Q: The target is an amino acid ABC transporter substrate-binding protein from Psychromonas, and the binder is a nanobody. How does the starting design sit on it?

Target: MTYFSRTCGLLCFLFFSGSVFSLDISKNMPVNFVTEANYYPFEYLDELKQIQGFDIDIANAVCLKANLSCKFYNQSFDSLLLTLQFGRFDAVIAALDITESRKEKVDFSNSYYRFPPVFVSTTNSKEAFSIVGKFIGVQSDSSNHHYLIKHAKKNSFIISYLSSTKAFSDLRNGKIDVVFADHAVVDDFLSKRQNNDKFSVMQTEDVFLDKFSAGYGIAVKKGNMALLERINYGLAKIKEDGTYQTIYDRYFESNK

Starting nanobody: QVQLVESGGGLVQPGGSLRLSCAASGFTFSKKLMNWVRQPPGKGLEWVSDINPEGNVKTYADSVEGRFTIIRDNDKKMVYLQMTSLKTEDTAVYYCARGFRLGRHSPYLLGLKYEGQGTQVTVSS

Here is the predicted structure of the unmutated complex.
Amino acid sequence: MTYFSRTCGLLCFLFFSGSVFSLDISKNMPVNFVTEANYYPFEYLDELKQIQGFDIDIANAVCLKANLSCKFYNQSFDSLLLTLQFGRFDAVIAALDITESRKEKVDFSNSYYRFPPVFVSTTNSKEAFSIVGKFIGVQSDSSNHHYLIKHAKKNSFIISYLSSTKAFSDLRNGKIDVVFADHAVVDDFLSKRQNNDKFSVMQTEDVFLDKFSAGYGIAVKKGNMALLERINYGLAKIKEDGTYQTIYDRYFESNK
Amino acid sequence: QVQLVESGGGLVQPGGSLRLSCAASGFTFSKKLMNWVRQPPGKGLEWVSDINPEGNVKTYADSVEGRFTIIRDNDKKMVYLQMTSLKTEDTAVYYCARGFRLGRHSPYLLGLKYEGQGTQVTVSS
């Protein structure tokens, strides 16, 4: 009697605490990816007009691990996210920066590639840029902030901000010398007319080249959690087993 | 020291042809993606074309596809831009650049490194 009650109590406790959900990938799922194949080395047309590239190799590796049957289609970039919203395609992989404005319209996988962040200043000098003695603005609680603390704090003054807008405002007003931000944040900010001629991206060799930026993600229709969870499972598996690093080295090791 | 030296620009009539050259030094040229970018009068930089390290994958901006051809010679560390069917809209200073574009459609061409003085192309009747 006591053994049955304890066993029943454990089963009831396990059902109550059944907060652990395992992903079931036993059923094959067809997935139609769309990209714009004109951005070497991420996606491009080879000499036989077939879609190739780093993004294609990553997606195929993810699909293999996640039991997805994947096909790739070429469309113009400005239509890609719309095709998810109308259900014409299932996923986008297109060197697509994960941004807050895009997250309003689609869901993203975990990032699979990151560009280094950039320094932005109001100076237009062609001379080599140095961070030594500079006041550097960065978004608080970001990988960019952590990177600067680890690699730049000894030689510079790091000012953290809750928003990139405030950091760029203080840069404009001369309160800081430079902003350190993801290239996607900088590109979005500089695309606005009021900002487009007031700031310059600075070239420096002082800091680089880890995967600290927001990076690229695979987009799916907003709310398609079944596909998204499979994609994230596949991404984790290829990172764990060395497949990701093998693909990465094929495309990027020679650029060092 | 990295150097990129552009040449071959000039004055040409609409429908004409030019071949631009870029001499590279100071880096491992055969391992770099190479680009042509241009700056029309009073406008920002515009990406024109790129070519992969092996020289067998080439991409072009829509405005020049079918008219321009990018070529590289890794032994001579040279990049060329063969331009045909030139239009007045092709008037610009042309630069070669190394690296990847950061952001597929960024108007600021983040990630490209162009170090040369450029070469002027003027297409005028």

A: It has no reliably predicted placement, so its contacts are unknown. All structures here are computed, not measured, as is every verdict on whether binding rises, falls or holds. Residues are numbered sequentially along each chain, not by an antibody scheme. Each mutant is compared with the parent, the best design so far.

Q: What does F100N/S106Y do in the nanobody's long CDR3 loop?

A: Predicted binding is weaker, so the parent stays. The loop loses an aromatic ring at 100 and gains one at 106, but neither design is placed firmly enough to show which matters.

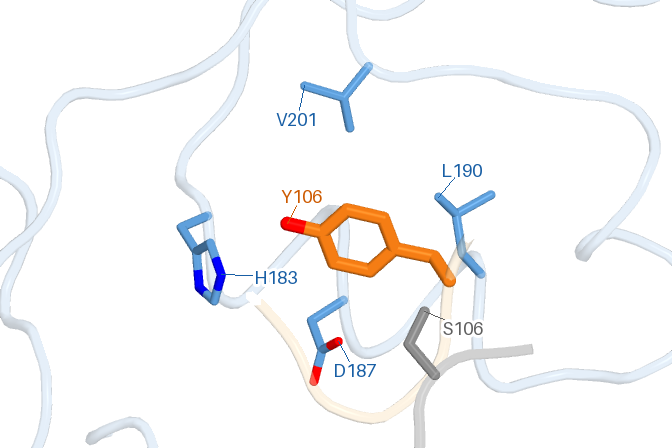
S106Y near target His183, Asp187 and Leu190, with the old side chain gray, the new one orange and target residues blue. The close-ups each come from a single predicted structure, whose polar contacts are dashed; some don't hold up in repeat predictions, and the text doesn't count them.

Q: And N52L/Y108L, which puts leucines in CDR2 and CDR3?

A: The pair is predicted to diminish binding and is dropped. Both positions give up hydrogen-bonding groups, and 108 loses its ring too. The placement remains uncertain, so contacts offer no explanation.

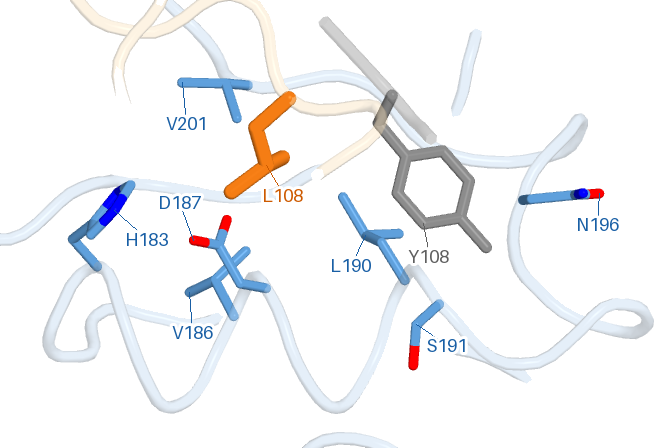
Y108L with target His183, Val186, Leu190 and Val201.

Q: What if S106Y comes with another CDR3 mutation, as S106Y/L110N?

A: That is predicted to be damaging too, and is set aside. A bulky ring replaces serine, and a polar amide replaces hydrophobic leucine. Both mutants containing Tyr106 fare worse, but neither isolates it.

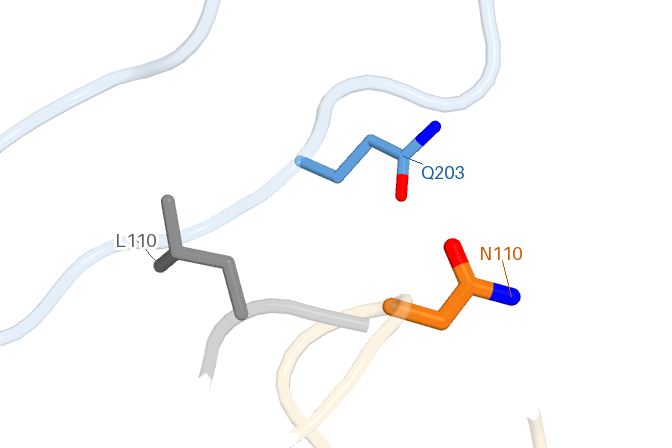
L110N near target Gln203, with the old binder laid onto the new pose.

Q: How does F100Q/P107L fare in the same loop?

A: It is predicted to be tolerated, with no gain, so the parent stands. Position 100 turns polar and 107 loses proline's backbone constraint, yet the nanobody still has no clear orientation.

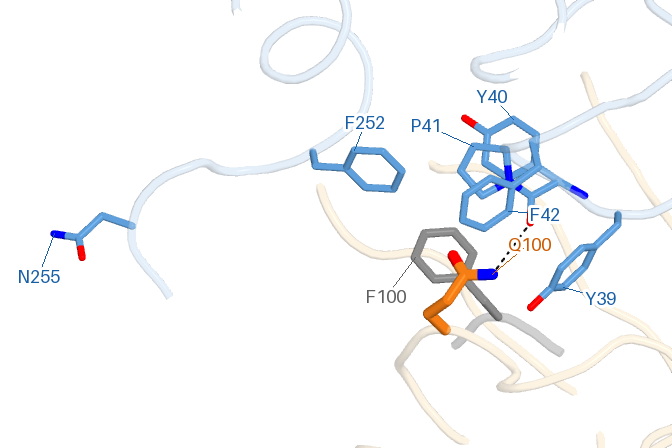
F100Q with target Pro41, Phe42 and Phe252.

Q: What about K113R alone, near the end of CDR3?

A: Predicted binding is about the same, and the mutant is not kept. Arginine preserves lysine's positive charge, and the placement stays unresolved.

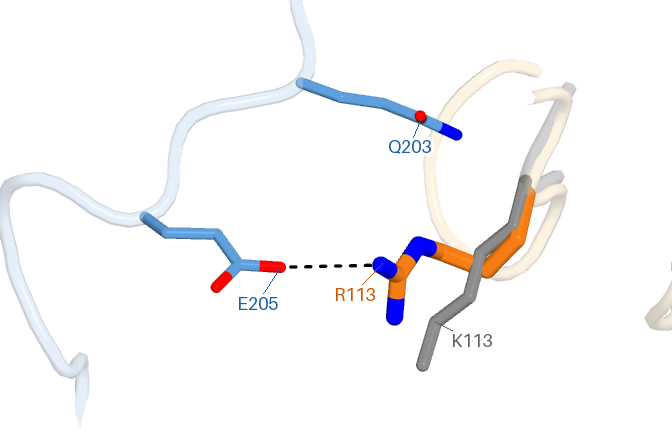
K113R near target Gln203 and Glu205, with the old binder overlaid on the new pose.

Q: What comes of K31L/D50V, in CDR1 and at the edge of CDR2?

A: It is predicted to diminish binding and is discarded. Two charged side chains become hydrophobic, but without a trustworthy pose the cause is unknown.

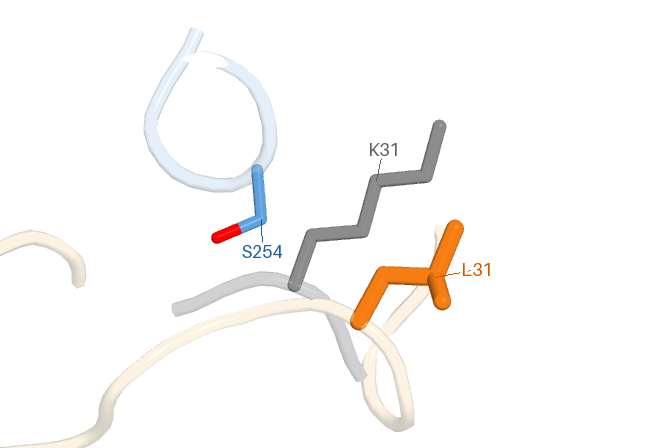
K31L near target Ser254.

Q: And L33I/V57I, in CDR1 and CDR2?

A: Predicted binding is stronger, and this becomes the parent. The nanobody now takes a defined position, with Ile33 against target Tyr40 and Ile57 against target Tyr40, Tyr44 and Asp46. One mutation moves a branch point and the other adds a carbon, which plausibly improves the fit to these aromatic rings. Neither can be credited alone.

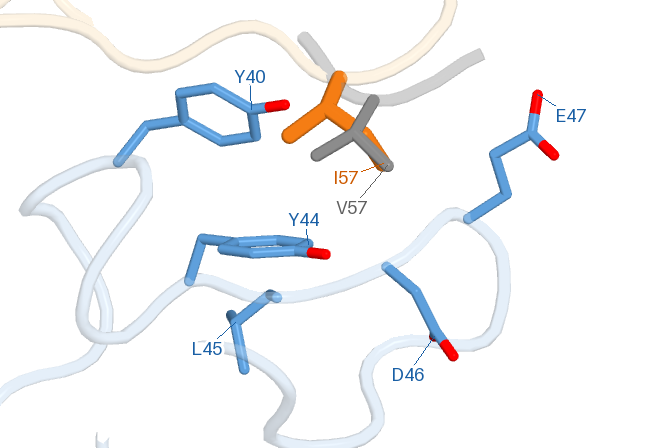
V57I with target Tyr40, Tyr44 and Asp46.

Q: What does N52S/R101K do to this parent?

A: Predicted binding is essentially unchanged, and neither mutation is retained. Ser52 rests on target Tyr40 as asparagine does. In CDR3, Lys101 loses arginine's hydrogen bond to the backbone of target Asn38, but keeps both the packing and the backbone hydrogen bond with target Tyr39. The lost bond may be dispensable, unless serine compensates.

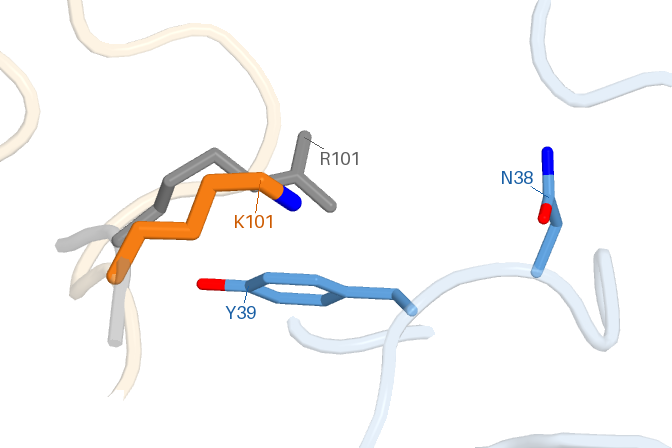
R101K beside target Asn38 and Tyr39.

Q: How about D50E/L110D?

A: Predicted binding is far weaker, so the parent remains. Its Asp50 only grazes target Tyr40, whereas Leu110 lies against target His183, Val186 and Val201. The mutant cannot be placed reliably. A carboxylate on that largely nonpolar patch is a likely cause, though the longer Glu50 may contribute.

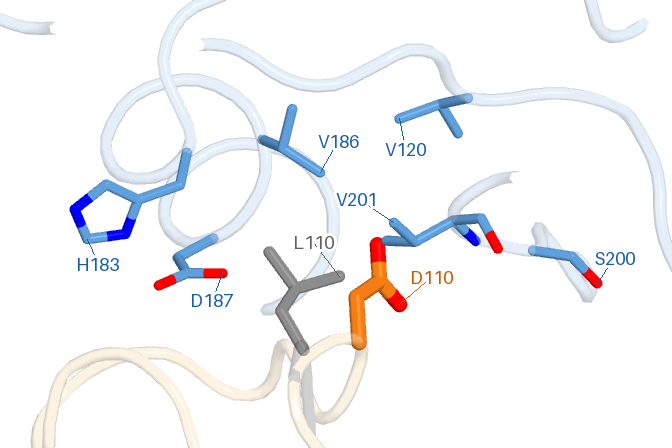
L110D near target His183, Val186 and Val201, with the mutant laid onto the parent's pose.

Q: What happens with H105S/K113R, both in CDR3?

A: The pair is predicted to boost binding, and both are carried forward. His105 leans on target Phe77, while the smaller Ser105 instead hydrogen-bonds to target Arg102. Nanobody Arg104 also gains packing against target Ala95. Position 113 merely trades a glancing contact with target Gln203 for one with Glu205. Since K113R alone changes little, serine is the likelier contributor, although that comparison involves a different parent.

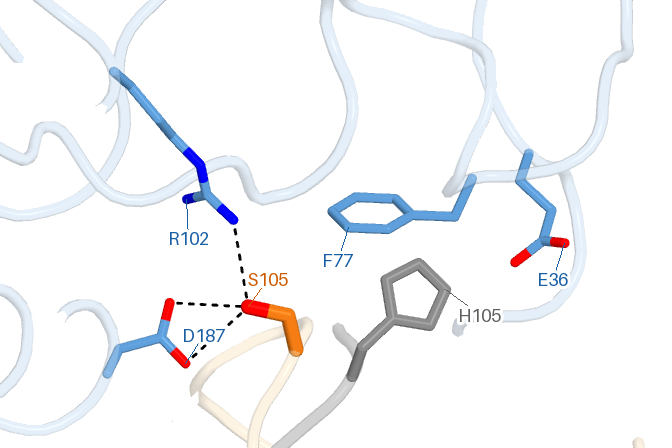
H105S with target Phe77 and Arg102.

Q: And N52A by itself?

A: It is predicted to be advantageous and joins the parent. Alanine keeps asparagine's contact with target Tyr40, although nanobody Asn56 stops packing against target Glu47. The contacts do not clearly explain the gain. Perhaps a small nonpolar group suits the ring because it need not shed bound water as an amide must.

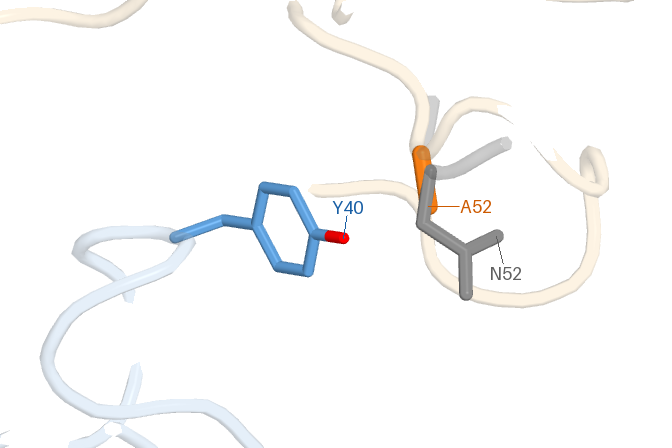
N52A beside target Tyr40.

Q: What is the effect of K31T/R104Y, in CDR1 and CDR3?

A: It is predicted to be severely damaging and is rejected. Lys31 only brushes target Asn255, but Arg104 is deeply engaged with the target. It forms salt bridges with Glu36 and Glu43, hydrogen-bonds to Asn38 and the backbones of Glu36 and Ala94, and nestles against Tyr39, Phe77 and Ala95. Its own backbone bonds to target Asp97. Neutral tyrosine cannot replace that charged network, which probably explains why the mutant has no dependable pose, though K31T is not excluded.

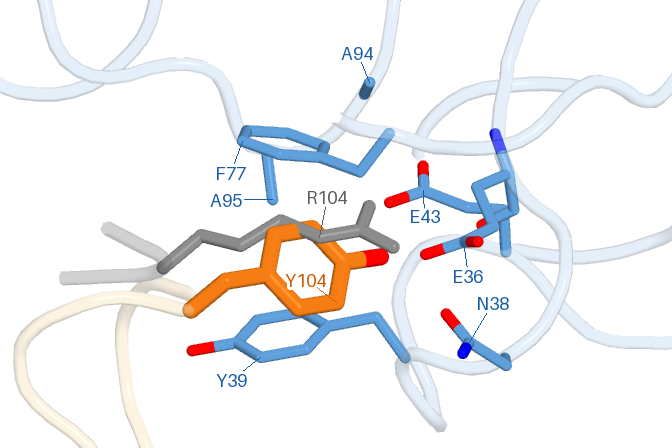
R104Y among target Glu36, Tyr39, Glu43 and Phe77, with the mutant overlaid on the parent's pose.

Q: What about R101I/R104N, at two CDR3 arginines?

A: Predicted binding is much weaker, and both arginines stay. The mutant's placement becomes uncertain. Isoleucine's side chain cannot hydrogen-bond to target Asn38, and asparagine is too short and lacks the charge to mimic Arg104 at target Glu36 and Glu43. This again suggests that Arg104 is an anchor, without isolating it.

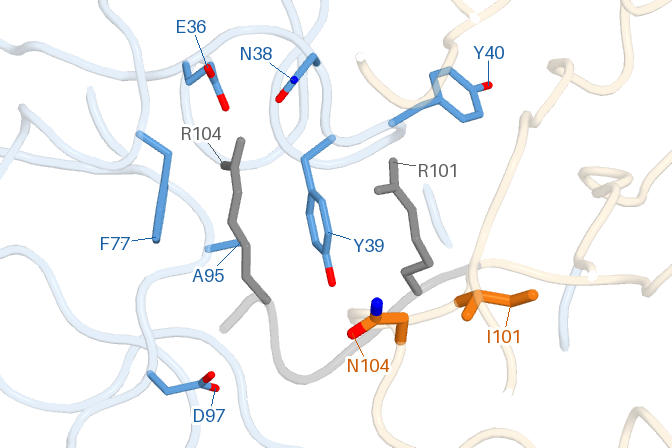
R101I/R104N near target Glu36, Asn38 and Tyr39, with the mutant laid onto the parent's pose.

Q: How does N56S/I57L fare in CDR2?

A: It is predicted to diminish binding sharply and is not kept. In the parent, Asn56 hardly reaches target Glu47, while Ile57 fits against target Tyr40, Tyr44 and Asp46. The mutant has no convincing placement. Leucine matches isoleucine in size, so branching may matter at 57, though Ser56 could also alter the loop.

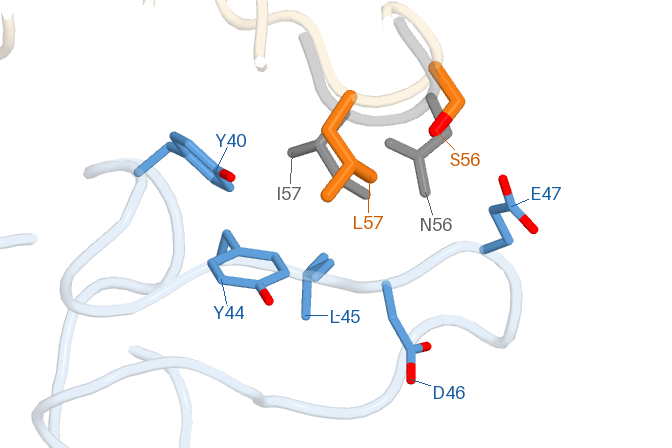
N56S/I57L with target Tyr40, Tyr44, Asp46 and Glu47.

Q: And G103R/P107T in CDR3?

A: Predicted binding is weaker, leaving the parent in place. The backbone hydrogen bond at 103 shifts from target Tyr216 to Tyr39, and nanobody Leu102 takes up a backbone bond to Tyr216. Arg103 gains salt bridges with target Asp97 and Asp182 and packs against Asp97 and Phe115. However, nanobody Tyr95 loses its hydrogen bond to target Lys126, and Arg104 its packing with target Ala95. Neither residue at 107 contacts the target consistently. Replacing glycine and proline may reshape the loop at a cost the new contacts cannot repay.

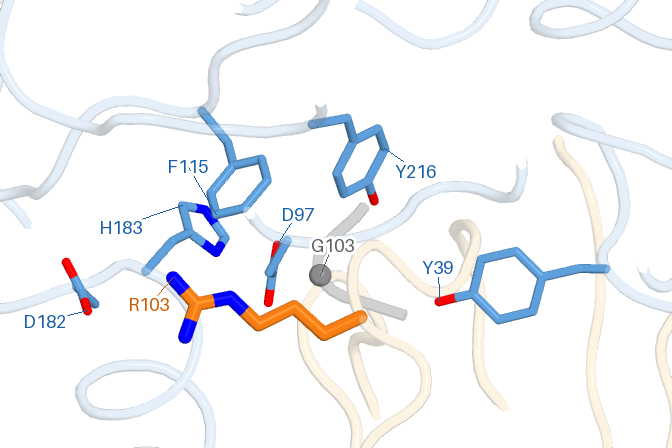
G103R with target Asp97, Phe115, Asp182 and Tyr216.

Q: Which design comes out best overall?

A: The one carrying L33I/N52A/V57I/H105S/K113R. Its predicted binding is far stronger than the starting design's, with moderate confidence in the modelled interface.

Final nanobody: QVQLVESGGGLVQPGGSLRLSCAASGFTFSKKIMNWVRQPPGKGLEWVSDIAPEGNIKTYADSVEGRFTIIRDNDKKMVYLQMTSLKTEDTAVYYCARGFRLGRSSPYLLGLRYEGQGTQVTVSS

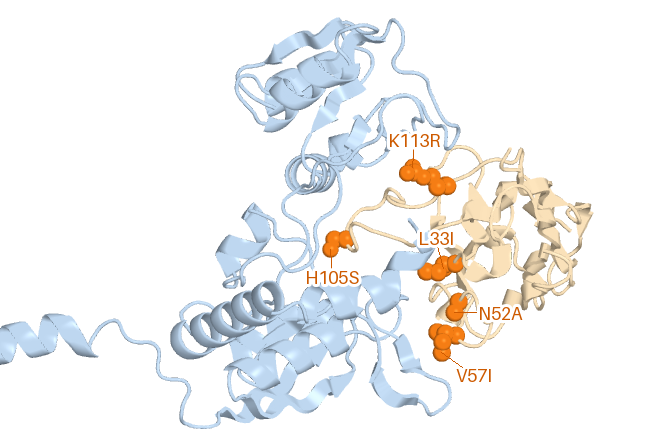
The final complex, with the target pale blue, the nanobody pale orange and the mutated side chains as orange spheres.

Q: What does this target want from a binder?

A: The predictions favor compact nonpolar side chains around target Tyr40: isoleucine at 33 and 57, and alanine at 52. In CDR3, they favor a long, positively charged Arg104 reaching target Glu36 and Glu43, a small polar Ser105 bonding to target Arg102, and arginine or lysine at 101 along target Tyr39.

Hydrophobic CDR3 residues supply much of the remaining interface. Phe100 meets target Pro41, Phe42 and Phe252, and Leu102 meets target Phe42, Tyr113 and Phe115. Tyr108 and Leu110 cover the patch around target His183.

The predictions argue against replacing Arg104, making 110 polar or charged, putting leucine at 57, or changing Gly103 and Pro107 together, although each warning rests on paired mutations. Overall, they favor close fit over simply adding charges or contacts.